User: What chemical problem does this site on a heme peroxidase from Mycobacteriaceae pose for a 77-residue minibinder?

Target: MNSEIEQPGEVARVPGDEYPNSLALCMIDAMYVTGARHLTVENIVARYRAFRAGQGGNADRDGVPELLANIAAVGGPYQWAADIGNRRPTSTAKNAPLRAVALAEIAQQFSALGIATAADLRAVAEDDELSAEVQRVWCAIPGQRSGFSWRYLLMLVQPPSLRVAPPDAETA

Starting binder: GTVKDFFANPKQRKRFKKLYKELKKNKKEEVKYELAESSDTSEEAIKDIKADYEEDLKYQIARMFQFMVAEFLKENQ

Backbone model:
């Protein structure tokens, strides 16, 4: 029996890797989204996953504590940049920190705010005051002031329940 | 239809256009970085790098749009 009212059809899934239950991988992806090709981000994620698998862990469930432990185990954020991430800075400004350094710093700040898991961040997103506070912390990172990577981070932690193709930007 | 309502909403259209422009700006900066680090300065290499970033823009737009529509639909349930 079909509906008498026109229903939206099922949307095609957007190709790509998904890790909505790993705040660690989501933060890595969002920190690099404005400084790397998608393939570069995929390779960073793969290296993080390989490192975590070698420790007997599961990167796809890592939160802030595991990310901080990973950065420490590698030897700090500069060594993390060398081994897992890369050495791209957060912006073209002369003294902008490496994205790996900013990642370590924001992970520490999320820890201080009690944000450990993807579920924690989703709960924050439901509270306008908390969301504004965490957004301010994220957007204080040099090169992230526009809020683009923050909104991207929130997208990444969403469960994959609905997807739609975007309109052409030229015709929208 | 709820997706149709998304596109009819001027606030959502403005947000989408702003994010699209920001993504394009970021991709232009990424191209600049890659060209500065590349040892191959041939016209063909430059064209290939730009084409790769244009394709990447499409992927990132699709991921961004997904989030915006999902958020809009959630708020209108």
């Amino acid at each position: 029996m079909n509906s008498e009212i026109e229903q939206p059809g099922e949307v095609a899934r957007v190709p790509g890797d998904e890790y909505p239950n790993s705040l660690a991988l989501c933060m890595i992806d969002a920190m690099y989204v404005t400084g790397a090709r998608h393939l570069t981000v995929e390779n960073i994620v793969a290296r993080y996953r390989a490192f975590r698998a070698g420790q007997g862990g599961n990167a796809d469930r890592d939160g802030v504590p595991e990310l901080l432990a990973n950065i420490a185990a590698v030897g700090g954020p500069y060594q993390w940049a060398a081994d897992i991430g890369n050495r791209r800075p957060t912006s073209t400004a002369k003294n902008a920190p490496l994205r790996a350094v900013a990642l370590a710093e924001i992970a520490q700040q999320f820890s201080a705010l009690g944000i450990a898991t993807a579920a924690d961040l989703r709960a924050v997103a439901e509270d306008d005051e908390l969301s504004a506070e965490v957004q301010r912390v994220w957007c204080a990172i040099p090169g992230q002031r526009s809020g683009f990577s923050w909104r991207y981070l929130l997208m990444l932690v969403q469960p994959p329940s609905l997807r739609v193709a975007p309109p052409d930007a030229e015709t929208a | 239809g709820t997706v149709k309502d998304f596109f009819a909403n001027p606030k959502q259209r403005k947000r989408f256009k702003k994010l699209y422009k920001e993504l394009k700006k970021n991709k232009k900066e990424e191209v600049k970085y890659e060209l500065a680090e590349s040892s191959d300065t041939s016209e063909e290499a430059i064209k290939d790098i730009k084409a790769d970033y244009e394709e990447d823009l499409k992927y990132q737009i699709a991921r961004m749009f997904q989030f915006m529509v999902a958020e809009f639909l959630k708020e209108n349930q």

Expert: The binder must cover greasy helical side chains and a proline-rich loop while accommodating nearby arginines, acids and exposed backbone. Every structure and outcome here is a model's prediction, plausible but untested by experiment. Each mutant is built on, and compared with, the best design so far, the incumbent.

User: With F67Y and A70Q, is the binder predicted to be stronger or weaker?

Expert: Stronger, so this mutant becomes the incumbent. In the binder's third helix, Y67 keeps phenylalanine's contact with target M155 but leaves L154. Where alanine made no lasting contact, Q70 rests against target P160 and hydrogen-bonds to S161, including its backbone. That added reach may help, though neither edit is tested alone.

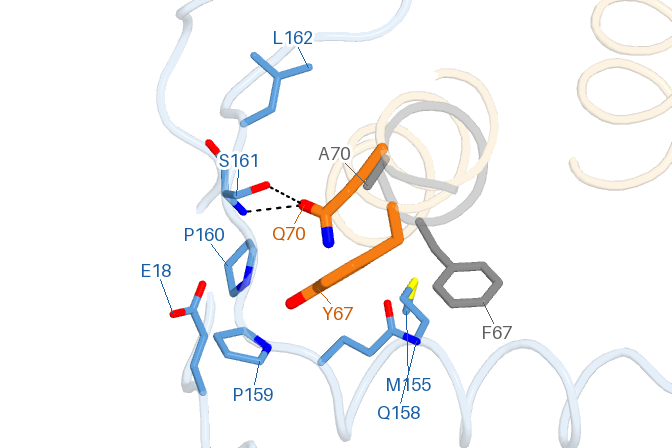
F67Y and A70Q near target M155, P160 and S161, with old side chains gray, new ones orange and target residues blue. In every panel, a dashed line is a polar contact in that particular model; the description keeps to bonds found in a majority of the models.

User: Do R15E, L23F and E30N tend to improve or spoil modelled binding?

Expert: They tend to improve it, and all are kept. Along the second helix, E15 grazes target R151, which the arginine did not engage, and F23 takes over leucine's contact with target F148. N30 trades glutamate's hydrogen bond to the target's G35 backbone for bonds to the T34 backbone and R88. An amide plausibly suits this loop because it both donates and accepts.

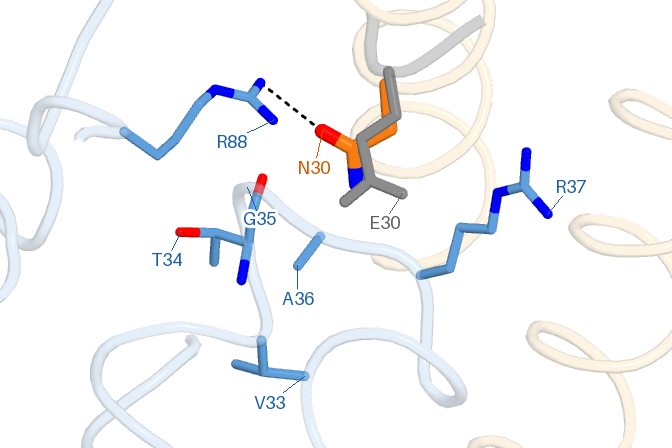
E30N beside target T34, G35 and R88.

User: Evaluate F7A with F23L against the incumbent.

Expert: It probably underperforms. In the first helix, A7 loses the ring's contact with target P167, while L23 still meets target F148. Binder V3 and I61 also leave target V164 and P166, suggesting a looser hold on the proline-rich loop.

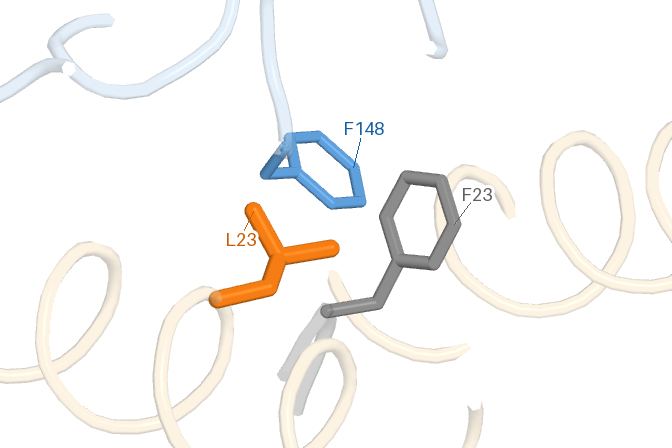
F23L beside target F148.

User: Judge F65L with V69I: does predicted binding drop?

Expert: Yes, it drops. Binder F65 lies across target V164, A165 and P166, whereas leucine reaches only P167. I69 keeps valine's contact with V164 and adds P167. A broad ring seems to cover this stretch better than aliphatic replacements.

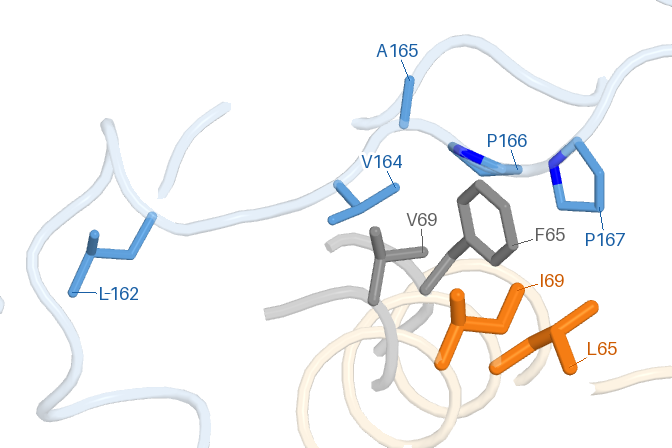
F65L and V69I along target V164 to P167.

User: Do E22Q and Y53R improve the computed affinity?

Expert: No, it falls sharply. Q22 only brushes target F148 and S146, where glutamate sat against F148. R53 still contacts target R37, but replaces an aromatic ring with a like charge, and binder D52 loses its salt bridge to R37. Repulsion may contribute.

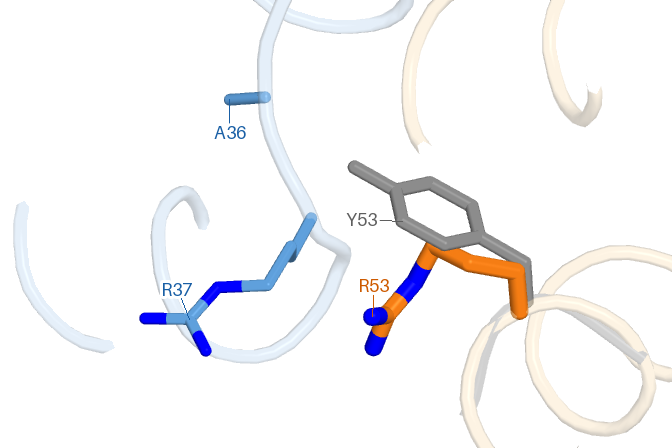
Y53R beside target A36 and R37.

User: Would E34Q and D52L give a stronger or weaker binder in the model?

Expert: Much stronger, and both carry forward. Each removes a salt bridge to target R37: Q34 has no lasting contact and L52 only skims the arginine. Binder Y67 gains target L156. Exposed salt bridges can be worth little after shedding water, but these contacts do not explain so large a gain.

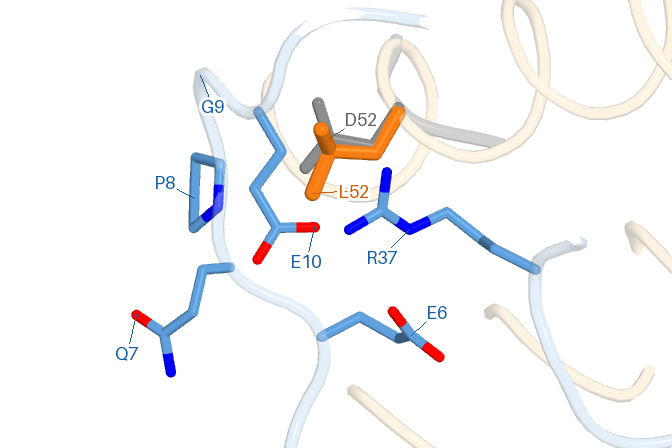
D52L near target R37, with the old binder overlaid on the new pose.

User: Do F23M and R63Q tend to help or spoil predicted binding?

Expert: They spoil it badly, and the binder shifts. In the incumbent, F23 spans target V33, F148 and Y152; methionine keeps only F148. Q63 preserves arginine's hydrogen bond to target Y152 and lies against M155, but gives up the D29 salt bridge and contacts with P15 and H38. Either loss could matter.

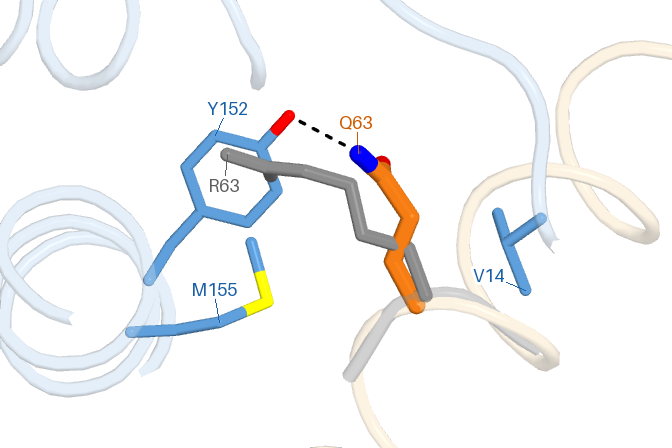
R63Q near target V14, Y152 and M155, with the old binder overlaid on the new pose.

User: How do K24D, K25A and E54R compare with the incumbent?

Expert: This mutant probably falls short. None of these positions holds a steady target contact before or after. Binder Y59 loses a hydrogen bond to target E42 and other residues pick up the target's tail, but the cause is unclear.

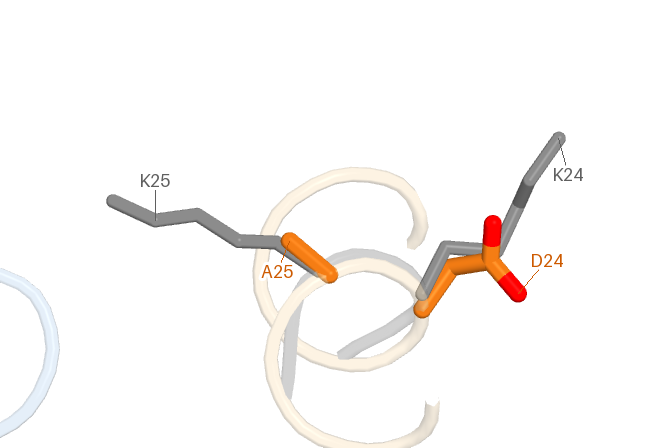
K24D and K25A, with no target residue close enough to draw.

User: Does modelled binding drop with E22D and E37Q?

Expert: Yes, it declines. The shorter D22 still touches target F148, and binder position 37 has no lasting contact either way. Binder F23 loses target V33 while hydrogen bonds form elsewhere, leaving no clear explanation.

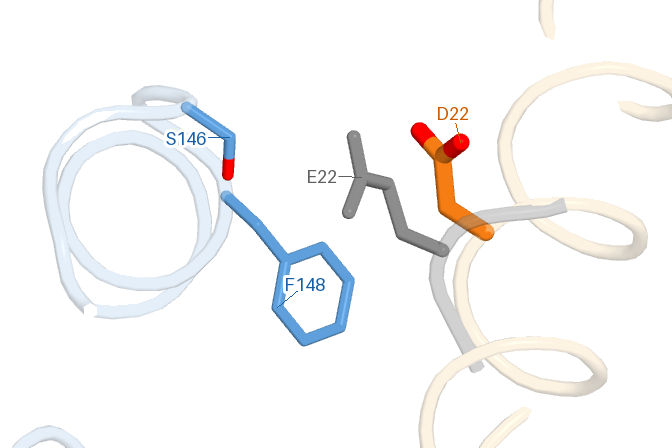
E22D beside target S146 and F148.

User: Is predicted affinity improved by Y53Q and Y67H?

Expert: No, it drops steeply. Q53 scarcely reaches target R37, against which tyrosine rested, and H67 keeps target M155 but loses L156. Both replacements of binder Y53 accompany large losses, hinting that its ring matters, though neither comes alone.

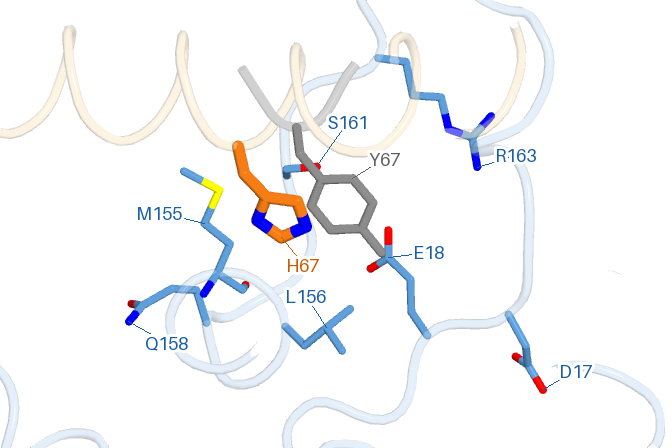
Y67H near target M155 and L156.

User: With E22Y and A62G, should I expect a stronger or weaker binder?

Expert: Far weaker, as modelled. Y22 meets target F148 just as glutamate did, while position 62 swaps a faint contact with target P15 for one with P166. Binder F23 loses target Y152. Glycine may destabilize the third helix, or tyrosine may disturb its neighbor.

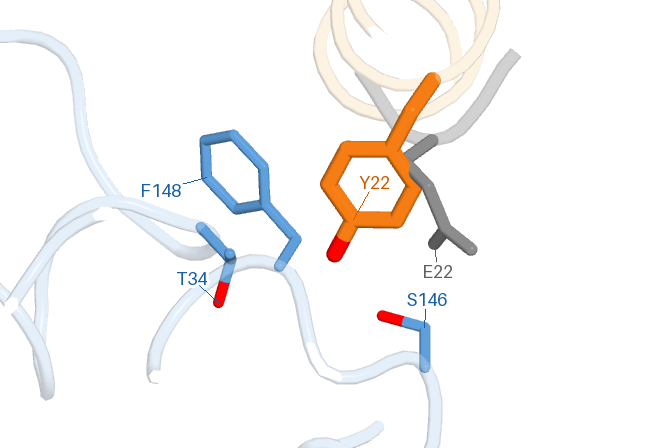
E22Y near target T34, S146 and F148.

User: Do N30D and A62D tend to improve or spoil computed binding?

Expert: They spoil it severely, and the pose moves. D30 sits against target T34 and G35 without asparagine's hydrogen bonds to the T34 backbone and R88. D62 loses alanine's light touch on target P15. A carboxylate cannot donate to a backbone carbonyl, which may be part of the cost.

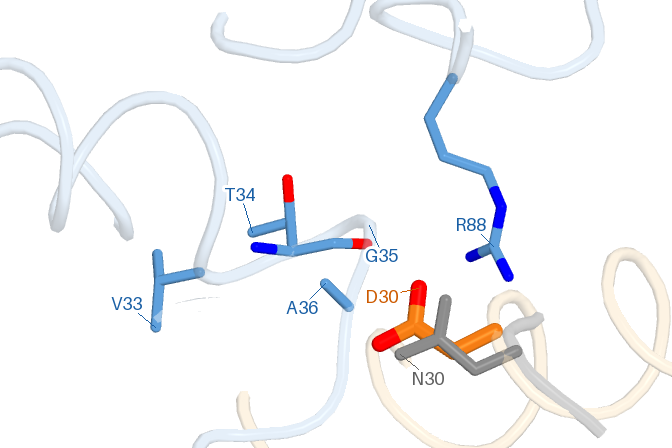
N30D beside target T34, G35 and R88.

User: Evaluate F23W with L52K against the incumbent.

Expert: It probably matches it, so the incumbent stays. The pose shifts, yet W23 covers target V33, F148 and Y152 as phenylalanine does. K52 lies more closely against target R37 than leucine, despite their like charges. Positive charge there is apparently tolerable, unless the edits offset each other.

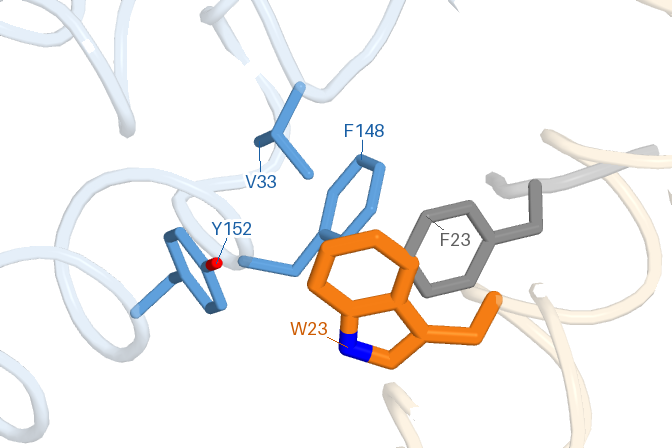
F23W against target V33, F148 and Y152.

User: Judge E55K with Q60I: does predicted binding drop?

Expert: No, it climbs, making this the incumbent. K55 gives up glutamate's faint contact with target A12. I60 retains glutamine's contact with target H38 and adds F148 and Y152, plausibly because a nonpolar side chain suits these rings. The binder also resettles, with its N26 and K27 bonding to the target's T34 and V33 backbone as N30 releases R88.

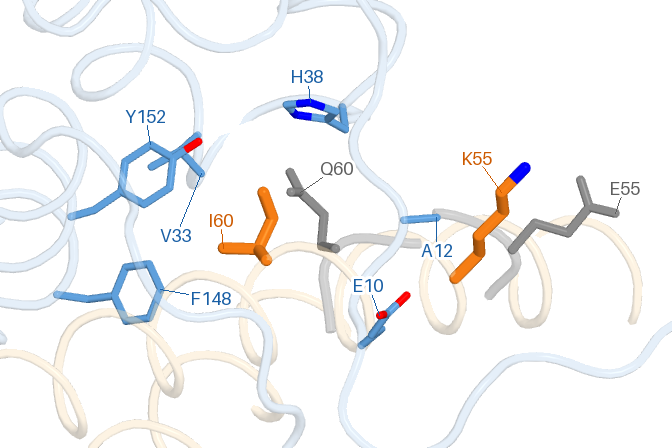
Q60I and E55K with target A12, H38, F148 and Y152.

User: Do F7A, Y20L and Y59W improve the expected affinity?

Expert: No, it falls a long way, with a shift in pose. A7 again loses target P167, and position 20 has no steady contact either way. W59 keeps target H38 but loses tyrosine's contact with V14 and hydrogen bond to D17. Binder R63 also leaves the D17 backbone, so a disrupted polar network may contribute.

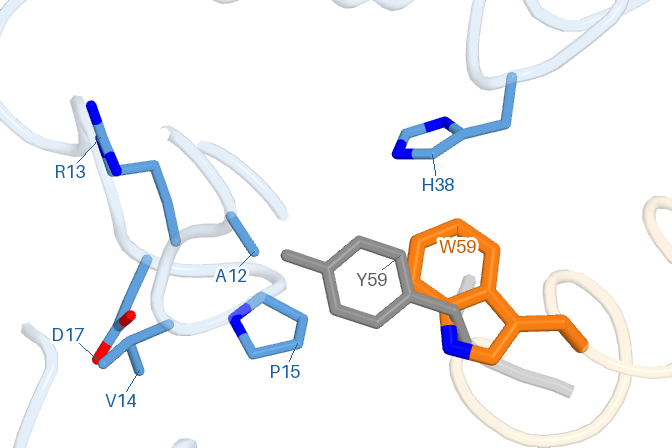
Y59W near target V14, D17 and H38.

User: Which design comes out best?

Expert: The one carrying R15E, L23F, E30N, E34Q, D52L, E55K, Q60I, F67Y and A70Q. It is predicted to be far better than the start, with a confidently modelled interface.

Final binder: GTVKDFFANPKQRKEFKKLYKEFKKNKKENVKYQLAESSDTSEEAIKDIKALYEKDLKYIIARMFQYMVQEFLKENQ

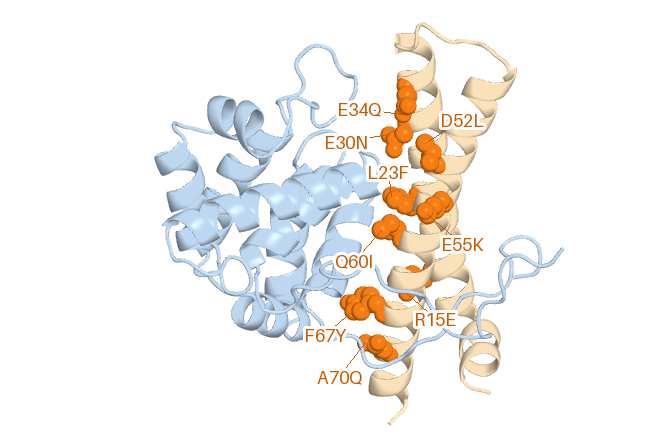
The final complex, with the target pale blue, the binder pale orange and side chains changed from the start as orange spheres.

User: What does this target want from a binder?

Expert: The predictions favor nonpolar cover for the target's V33, F148, Y152 and M155, supplied by a large aromatic at binder position 23 together with I60, M64 and Y67. Along target V164 to P167, they favor rings at binder positions 7 and 65.

Around that core, they favor hydrogen bonds to exposed backbone, from binder N30 to target T34 and binder Q70 to target S161 and L162. Binder Y59 and R63 engage target D17. Target R37 seems well served by binder Y53 and D56, without acids at 34 and 52.

The predictions discourage shrinking the aromatics, replacing binder E22, Y53, Y59 or R63 with the residues tried, and putting aspartate at 30 or glycine or aspartate at 62. Because the edits come in groups, each single-position preference remains an inference.